# Nanobody mutants against dynein axonemal light chain 1

Target, dynein axonemal light chain 1 from Pancrustacea (possibly a single domain): MARSTSIKEALKRWQEEHDGRDPVEAADIQLQFRWPPIEKMDGTLGTLVNCQKLSLSSNMIEKIAGLNGMKNLRILALGRNYIKSLSGIEVVGETLEELWISYNLIDKLKGVESLR

Starting nanobody, numbered sequentially along the chain rather than by an antibody scheme: EVQLVESGGGVVQPGGSLRLSCAASGSTIENSLMAWYRQAPGKQRELVALIGSDGSTNSADSVKGRFTISRVNAKDTVYLQMNSLRPEDTALYYCYMMKLEGGIARMYWGQGTLVTVSS

Folding the sequences together gives this model.
């Protein structure tokens, strides 16, 4: 039975693809089109303290989560996923400049999103 | 060029009221989430209140019942009515807009307006 790719597994593969670079030190991390697709954003993302641009486009993500600790994030690409609300984005609100969210399940920006 | 300009800050005694305004130029506030953040000296910036494009609102527990966010889209303006002010509300207050256009949400910040609550 095929399993989804975890964030940890995706970063390990990213490291192998980038000559052993430590993802914690990278400013730009591309994790789009993983096979099997990524289904969950989790707290491993929060270790990416230097990341300014993160792509998770073209996966099977349903919820924005795990962004605590990404204190430098400016661009987040989540296009072509199954996200229904922007709940979870607020923790990077101080630094985030663009969110690519096309081809998801979001219709309007709602003010009842969780305050955390 | 999109700009958010806050106004209405000042010095007020505990128990007093202020109304902050944030006017957008270079964009409408339609299809946007608007918010107020604040940053007290030595502290991280924190979300105070937000209002969605549908008019729905939420606010931090520390200000519930005292602060009310509102929007008037025809004026491209968002407001924060602050009642029963306390010294701990002293901070630089920032307007924030998340605008959704063509599958991209873009985020904009104002320069801030200072609120000082002291006797």
């Amino acid at each position: 039975m095929a399993r989804s790719t975890s964030i940890k597994e995706a970063l390990k593969r990213w490291q192998e693809e980038h000559d052993g670079r430590d993802p914690v030190e990278a400013a730009d991390i591309q994790l789009q089109f993983r096979w099997p697709p990524i289904e969950k954003m989790d707290g491993t993302l929060g270790t990416l303290v230097n990341c300014q641009k993160l792509s998770l486009s073209s996966n099977m993500i349903e919820k924005i989560a795990g962004l605590n600790g990404m204190k430098n994030l400016r661009i987040l690409a989540l296009g072509r996923n199954y996200i229904k609300s922007l709940s979870g984005i607020e923790v990077v609100g101080e630094t985030l400049e663009e969110l690519w969210i096309s081809y998801n399940l979001i219709d309007k920006l709602k003010g009842v999103e969780s305050l955390r | 060029e999109v700009q958010l300009v806050e106004s209405g800050g000042g010095v007020v005694q505990p128990g007093g009221s202020l109304r902050l305004s944030c006017a957008a130029s270079g964009s409408t506030i339609e299809n946007s989430l608007m918010a107020w953040y604040r940053q007290a000296p030595g502290k991280q910036r924190e979300l105070v209140a937000l209002i969605g494009s549908d008019g729905s609102t939420n606010s931090a527990d520390s200000v519930k019942g005292r602060f009310t966010i509102s929007r008037v889209n025809a004026k491209d303006t968002v407001y924060l009515q602050m009642n029963s002010l306390r010294p701990e509300d002293t901070a630089l207050y920032y307007c924030y807009m998340m605008k959704l256009e063509g599958g991209i949400a873009r985020m904009y910040w104002g320069q801030g307006t200072l609120v000082t609550v002291s006797s």

All structures and binding outcomes here were predicted by computer, and none was measured.

Mutant 1. With methionine 98 to glutamate and alanine 105 to isoleucine in place, the binder was predicted to underperform the baseline, the starting nanobody. In CDR3, Met98 had rested against target Leu86 and Leu109, while Ala105 had touched target Leu99 and hydrogen-bonded to it, backbone to backbone. The mutant could not be placed reliably. A carboxylate among leucines may have been costly, though either mutation could have been responsible.

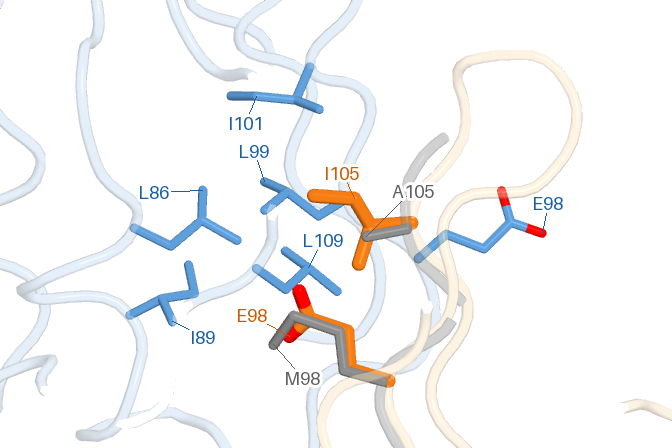
Methionine 98 to glutamate and alanine 105 to isoleucine, overlaid on the earlier pose near target Leu86, Leu99 and Leu109, with old side chains gray, new ones orange and target residues blue. Dashes in these pictures mark polar contacts in a single prediction; the description keeps to bonds found in a majority of the models.

Mutant 2. Predicted binding after serine 32 to threonine and leucine 50 to aspartate was worse than that of the baseline. Ser32 in CDR1 had only grazed target Leu109, whereas Leu50 in CDR2 had lain against target Gly111 and Leu115. No dependable complex emerged, possibly because aspartate put a charge into that nonpolar contact.

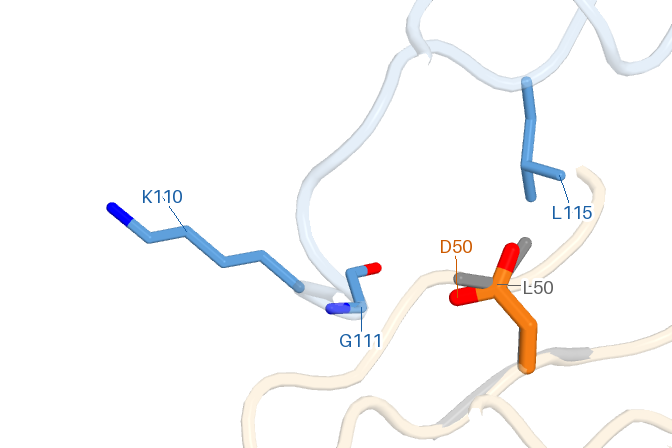
Leucine 50 to aspartate, overlaid on the earlier pose beside target Gly111 and Leu115.

Mutant 3. The mutant with glutamate 30 to serine and leucine 100 to tyrosine was expected to bind less avidly than the baseline. Glu30 in CDR1 had made no lasting contact, and Leu100 in CDR3 had leaned on target Leu109. The new binding mode was uncertain, and the contacts did not explain the decline.

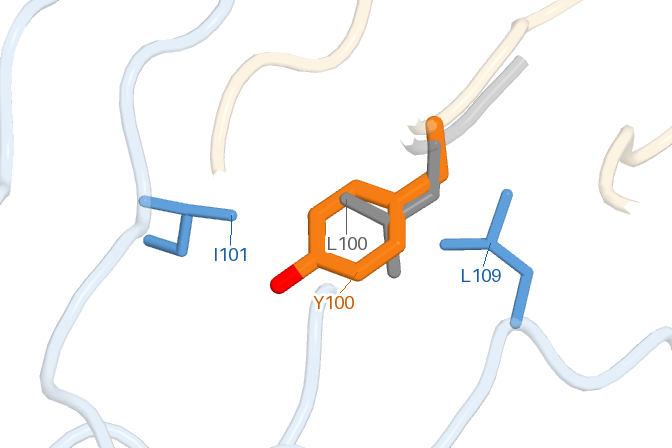
Leucine 100 to tyrosine, with target Ile101 and Leu109.

Mutant 4. With glycine 52 to alanine and arginine 106 to methionine, affinity was estimated to be lower than the baseline's. Gly52 in CDR2 had skimmed the target loop from Leu109 to Gly111, and Arg106 in CDR3 had formed a salt bridge with target Glu98. Methionine could not keep that pairing, but with no trustworthy pose the cause stayed open.

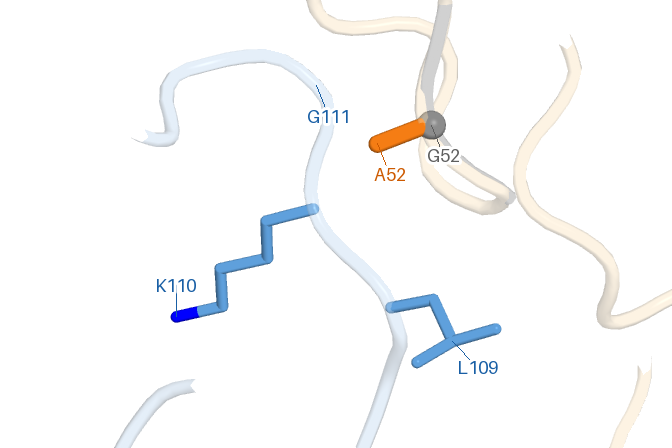
Glycine 52 to alanine, overlaid on the earlier pose beside target Leu109, Lys110 and Gly111.

Mutant 5. After serine 56 to threonine and methionine 107 to phenylalanine, the binder's modelled grip loosened relative to the baseline. Ser56 in CDR2 had hydrogen-bonded to the backbone of target Gly111. Met107 in CDR3 had covered target Leu96 and Glu97, sharing a backbone hydrogen bond with the latter. Both mutations kept the general chemistry, and the poorly defined complex offered no explanation.

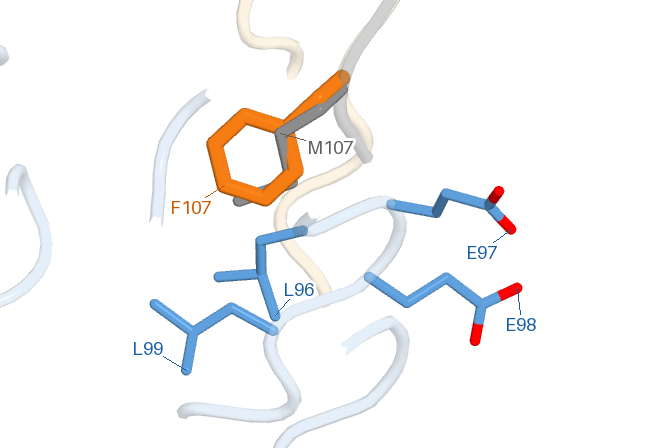
Methionine 107 to phenylalanine, with target Leu96 through Leu99.

Mutant 6. Isoleucine 104 to leucine with methionine 107 to lysine was predicted to be detrimental relative to the baseline. Ile104 in CDR3 had sat against target Trp100, and the mutant found no convincing position. Lysine might seem suited to the nearby target glutamates, but it plausibly made a poor partner for target Leu96.

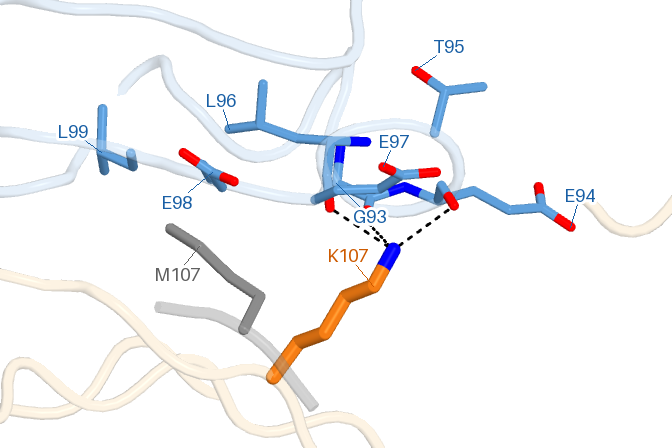
Methionine 107 to lysine, with target Glu94, Leu96, Glu97 and Glu98.

Mutant 7. With glycine 52 to leucine and asparagine 58 to aspartate in place, the binder appeared in the model to underperform the baseline. Both CDR2 residues had been peripheral, Gly52 brushing target Leu109 to Gly111 and Asn58 brushing target Gly111 to Glu113. The mutant's placement was unresolved, and such faint contacts did not account for the result.

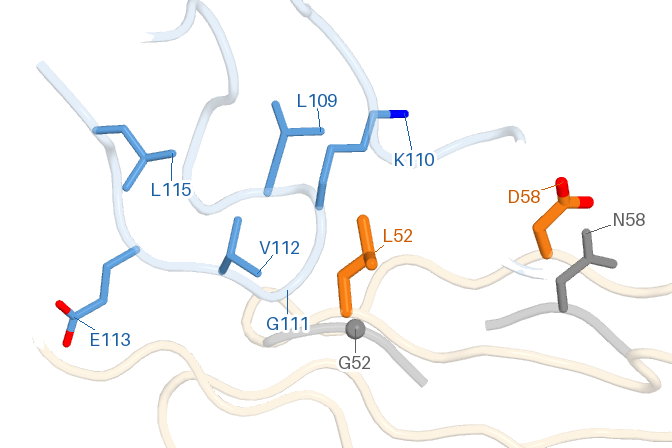
Glycine 52 to leucine and asparagine 58 to aspartate, with target Leu109 through Glu113.

Mutant 8. Computed binding after leucine 50 to tyrosine, isoleucine 104 to lysine, alanine 105 to tyrosine and arginine 106 to histidine was worse than the baseline's. Binder residues 104 to 106 had run along the target strand, meeting Trp100, Leu99 and Glu98 respectively, while Leu50 had met the target loop at Gly111 and Leu115. No reliable pose remained, perhaps because so many contacts changed together.

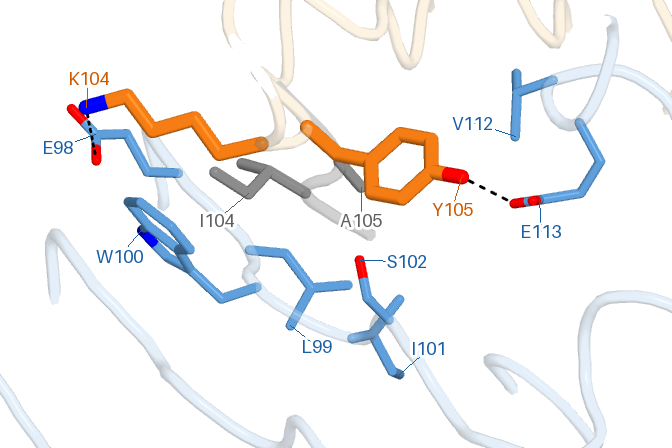
Isoleucine 104 to lysine and alanine 105 to tyrosine, with target Glu98 through Ser102.

Mutant 9. The mutant with methionine 98 to arginine and alanine 105 to leucine was expected to bind more avidly than the baseline. Arg98 traded methionine's contacts with target Leu86 and Leu109 for a salt bridge to target Glu113. Leu105 kept both the backbone bond and the contact with target Leu99, and also reached target Leu86. The mutations may have been complementary, with leucine covering nonpolar surface that position 98 had left. Binder Leu33 and Ser53 lost interactions with target Leu109, as did binder Leu50 with target Gly111. This mutant became the baseline.

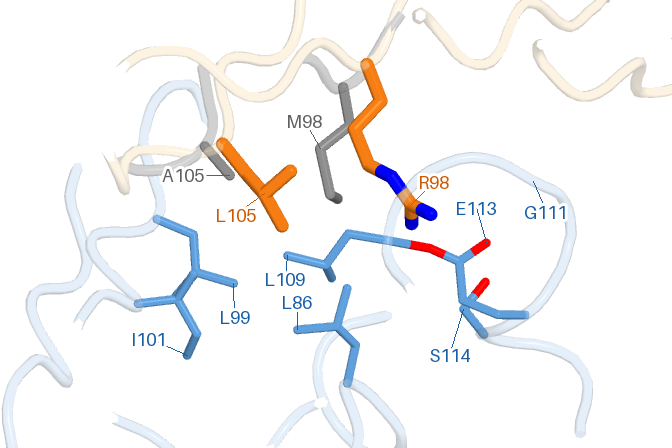
Methionine 98 to arginine and alanine 105 to leucine, with target Leu86, Leu99, Leu109 and Glu113.

Mutant 10. With leucine 33 to histidine and arginine 98 to leucine, affinity was estimated to be far lower than the baseline's. Leu33 in CDR1 had been only lightly in touch with target Gly111 and Val112. The complex could not be modelled with confidence, and losing the charge that paired with target Glu113 was a likely contributor.

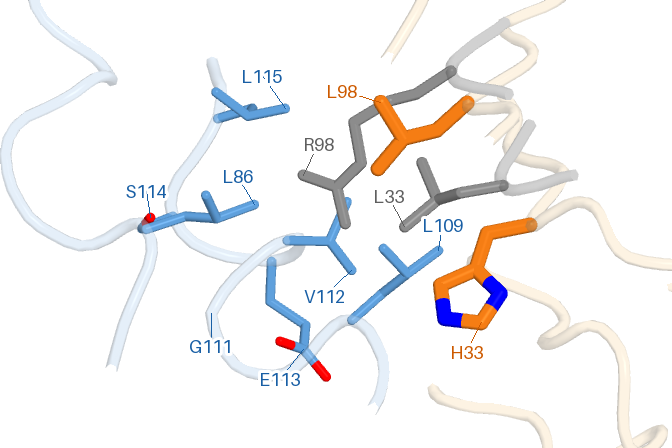
Leucine 33 to histidine and arginine 98 to leucine, with target Gly111, Val112 and Glu113.

Mutant 11. After arginine 98 to lysine and isoleucine 104 to valine, the predicted grip loosened relative to the baseline. Lys98 hydrogen-bonded to the backbone of target Gly111 and lay against target Val112 and Arg116, but did not bridge to target Glu113. The shorter Val104 kept target Trp100 and lost target Glu98. Either loss could have mattered, and a positive charge alone did not reproduce arginine's interaction.

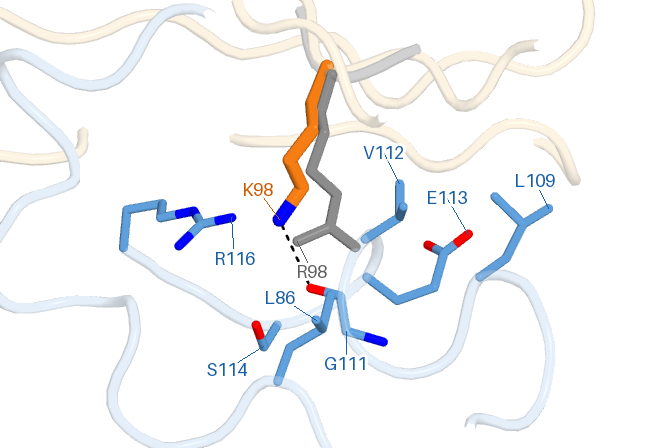
Arginine 98 to lysine, with target Gly111, Val112, Glu113 and Arg116.

Mutant 12. Asparagine 58 to tryptophan with arginine 98 to tyrosine was computed to be detrimental relative to the baseline. Trp58 reached target Val112 and Arg116, where asparagine had held no steady contact. Tyr98 settled against target Leu115, and binder Leu33 gained target Leu109 and Leu115. The added packing apparently did not make up for the lost salt bridge to target Glu113.

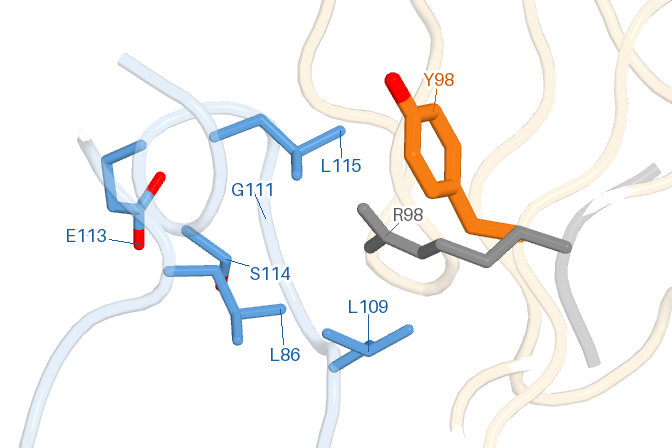
Arginine 98 to tyrosine, with target Leu109, Glu113 and Leu115.

Mutant 13. With asparagine 58 to aspartate and methionine 107 to phenylalanine in place, the binder was predicted to outbind the baseline. In that baseline, Met107 had offered only its backbone bond to target Glu97. Phe107 kept the bond and spread its ring across target Leu96, Glu97, Glu98 and Leu99, plausibly securing that end of the strand pairing. Asp58 picked up target Val112, binder Leu33 met target Leu115, and binder Arg98 gained hydrogen bonds to target Ser114 and the Leu109 backbone. Both mutations had appeared in weaker mutants (5 and 7), so their surroundings seemed to matter. This became the baseline.

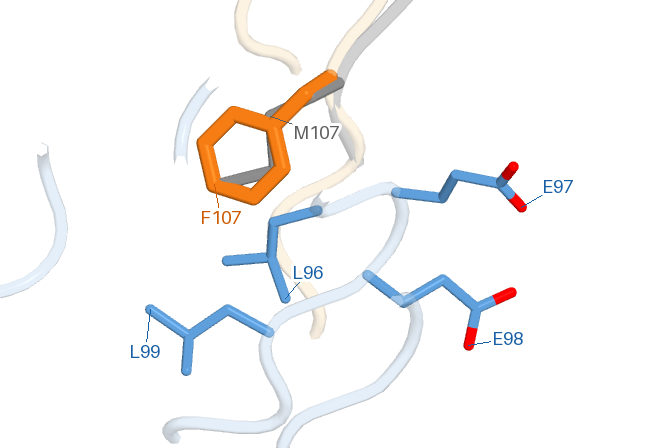
Methionine 107 to phenylalanine, with target Leu96, Glu97, Glu98 and Leu99.

Mutant 14. Predicted binding after serine 32 to alanine and serine 53 to alanine was on par with that of the baseline. Position 32 stayed clear of the target. In CDR2, Ala53 lost serine's side-chain hydrogen bond to the backbone of target Lys110, but kept the bond between backbones and nestled against that residue. Binder Arg98 also packed closer to target Ser114. Neither hydroxyl seemed essential, and the baseline was retained.

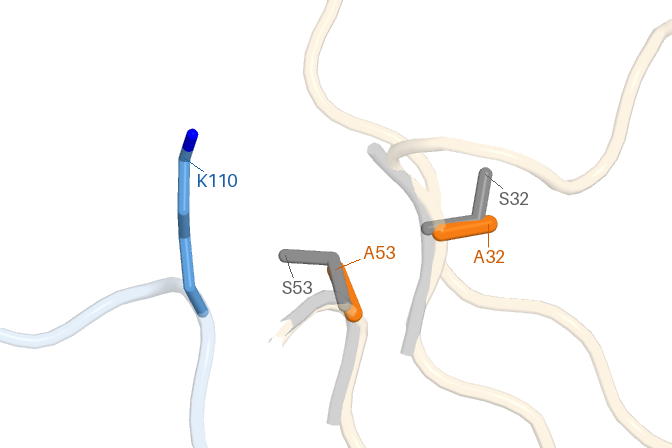
Serine 32 to alanine and serine 53 to alanine, with target Lys110.

Mutant 15. The mutant with leucine 50 to histidine and phenylalanine 107 to glutamine was expected to bind far less avidly than the baseline. Leu50 had contacted target Val112 and Leu115, and Phe107 had covered target Leu96 through Leu99. No credible complex formed, probably because two hydrophobic contacts were made polar at once.

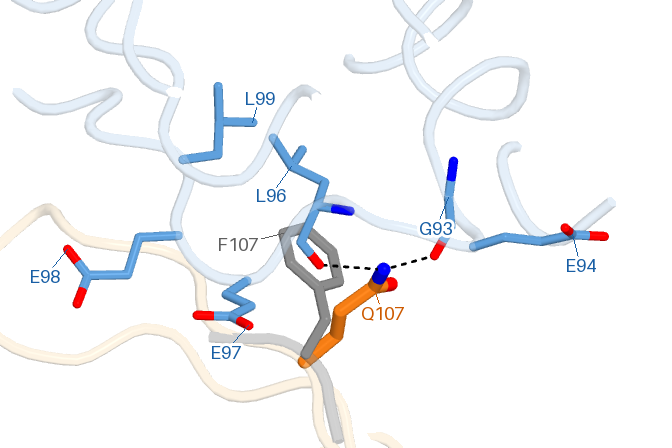
Phenylalanine 107 to glutamine, with target Leu96 through Leu99.

Mutant 16. With aspartate 54 to glutamate, leucine 100 to aspartate, arginine 106 to leucine and phenylalanine 107 to threonine, estimated affinity was far below the baseline's. Asp54 in CDR2 had touched target Lys110 near the like-charged target Glu113, and glutamate kept that charge. The other mutations put a carboxylate where Leu100 had met target Leu109, removed the salt bridge to target Glu98 and took away the ring at 107. The pose was indeterminate, so their effects could not be separated.

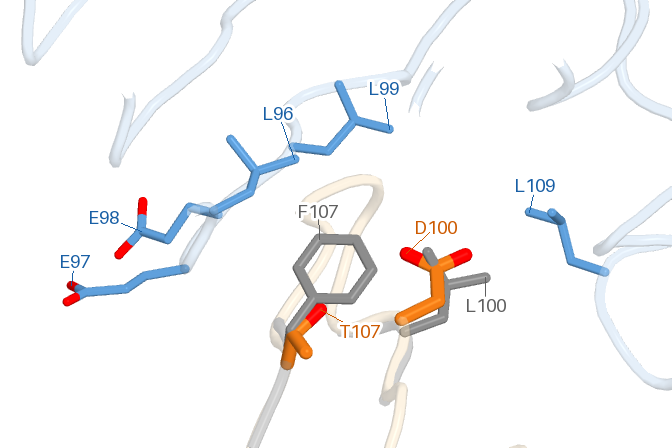
Leucine 100 to aspartate and phenylalanine 107 to threonine, overlaid on the earlier pose near target Leu96 through Leu99 and Leu109.

Mutant 17. After isoleucine 51 to phenylalanine, arginine 98 to tryptophan, glycine 103 to serine and isoleucine 104 to phenylalanine, the modelled grip loosened greatly relative to the baseline. Ile51 in CDR2 had scarcely reached target Val112. In CDR3, Arg98 had hydrogen-bonded to target Leu109 and Ser114, Gly103 had paired with the backbone of target Ile101 and Ser102, and Ile104 had contacted target Glu98 and Trp100. The mutant had no dependable placement, perhaps owing to added bulk and the loss of arginine's bonds.

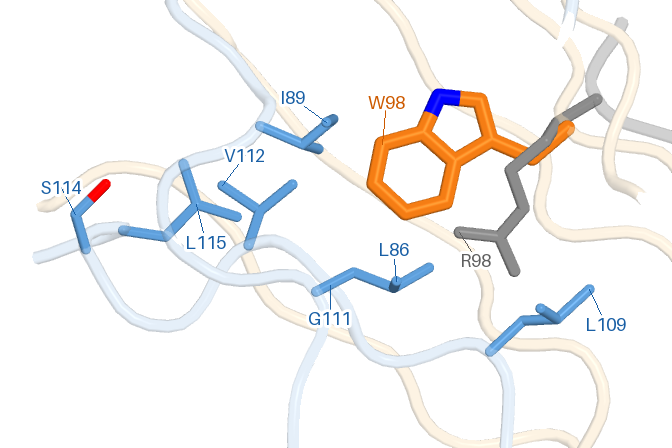
Arginine 98 to tryptophan, with target Leu86, Leu109 and Ser114.

Mutant 18. Glycine 52 to leucine, serine 53 to alanine, leucine 100 to tyrosine and arginine 106 to tyrosine were together predicted to be beneficial relative to the baseline. Tyr100 kept the contact with target Leu109, and Tyr106 lay against target Glu98 without the former salt bridge. The pose shifted: Leu52 only grazed target Lys110, Ala53 lost its bonds there, binder Leu50 left target Val112 and Leu115, and binder Leu33 left target Leu115. The tyrosine rings may have suited the new orientation, but the contacts did not clearly explain the gain. All four mutations entered the baseline.

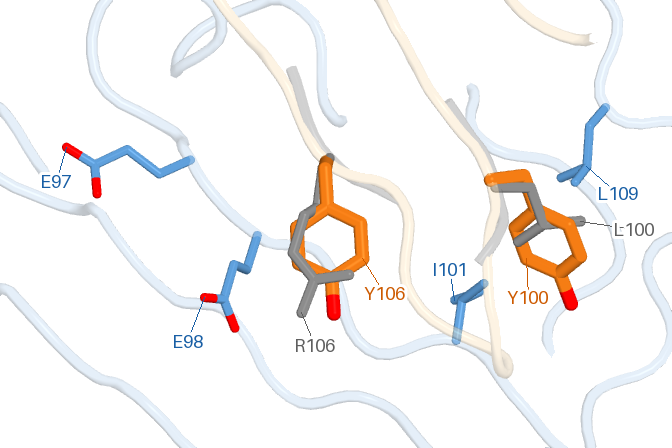
Leucine 100 to tyrosine and arginine 106 to tyrosine, with target Glu98, Ile101 and Leu109.

Mutant 19. With arginine 98 to leucine and phenylalanine 107 to tyrosine in place, the binder was predicted to fall far short of the baseline. Arg98 had bridged to target Glu113 and bonded to the backbone of target Leu109, while Phe107 had spanned target Leu96 through Leu99. No reliable pose was found. Leucine at 98 had also featured in mutant 10, making it the likelier cause, although the added hydroxyl at 107 may have contributed.

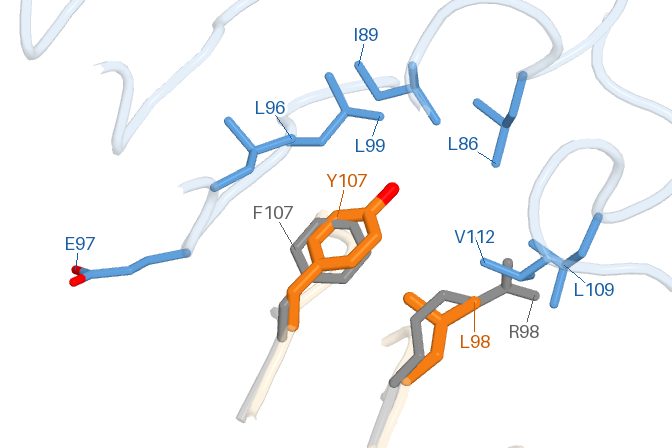
Arginine 98 to leucine and phenylalanine 107 to tyrosine, with target Leu86, Leu96, Leu99 and Leu109.

The best design overall was mutant 18: EVQLVESGGGVVQPGGSLRLSCAASGSTIENSLMAWYRQAPGKQRELVALILADGSTDSADSVKGRFTISRVNAKDTVYLQMNSLRPEDTALYYCYMRKYEGGILYFYWGQGTLVTVSS

It carried Leu52, Ala53, Asp58, Arg98, Tyr100, Leu105, Tyr106 and Phe107. Its predicted binding was far better than the starting nanobody's, with moderate confidence in the interface.

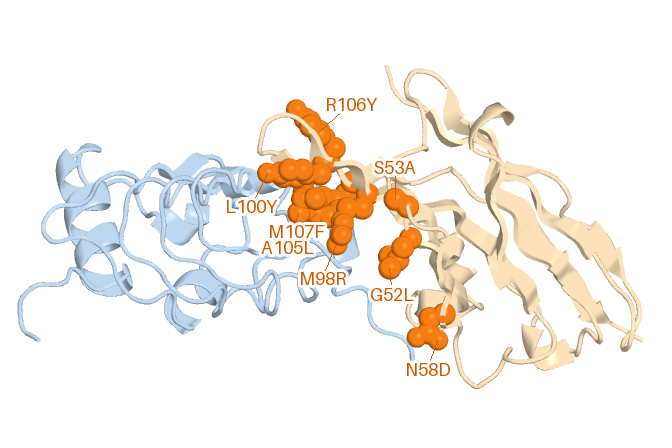
The final complex, with the target pale blue, the binder pale orange and side chains that differ from the start as orange spheres.

The predictions favored a CDR3 laid along the target's Glu98 to Trp100 strand, with backbone hydrogen bonds from binder Gly103 to target Ile101 and Ser102, Leu105 to target Leu99, and Phe107 to target Glu97. Hydrophobic or aromatic side chains suited this stretch: isoleucine at 104 against target Trp100, leucine at 105 against target Leu86 and Leu99, and phenylalanine at 107 across target Leu96 to Leu99. Tyrosines served at 100, against target Leu109, and at 106, where a salt bridge to target Glu98 was dispensable.

At the neighboring target loop, the predictions favored arginine at binder position 98, pairing with target Glu113 and the Leu109 backbone. Every mutant that replaced it fared worse, though each carried other mutations. Binder Leu33 and Tyr96 also met target Glu113, framework Leu47 covered target Glu113 to Leu115, and Asp58 touched target Leu115.

The predictions argued against replacing Arg98, putting polar or charged side chains at binder positions 50 and 107, or placing carboxylates at 98 or 100. Because no mutation was tried alone, and several appeared in both weaker and stronger mutants, these preferences held for combinations rather than as fixed rules.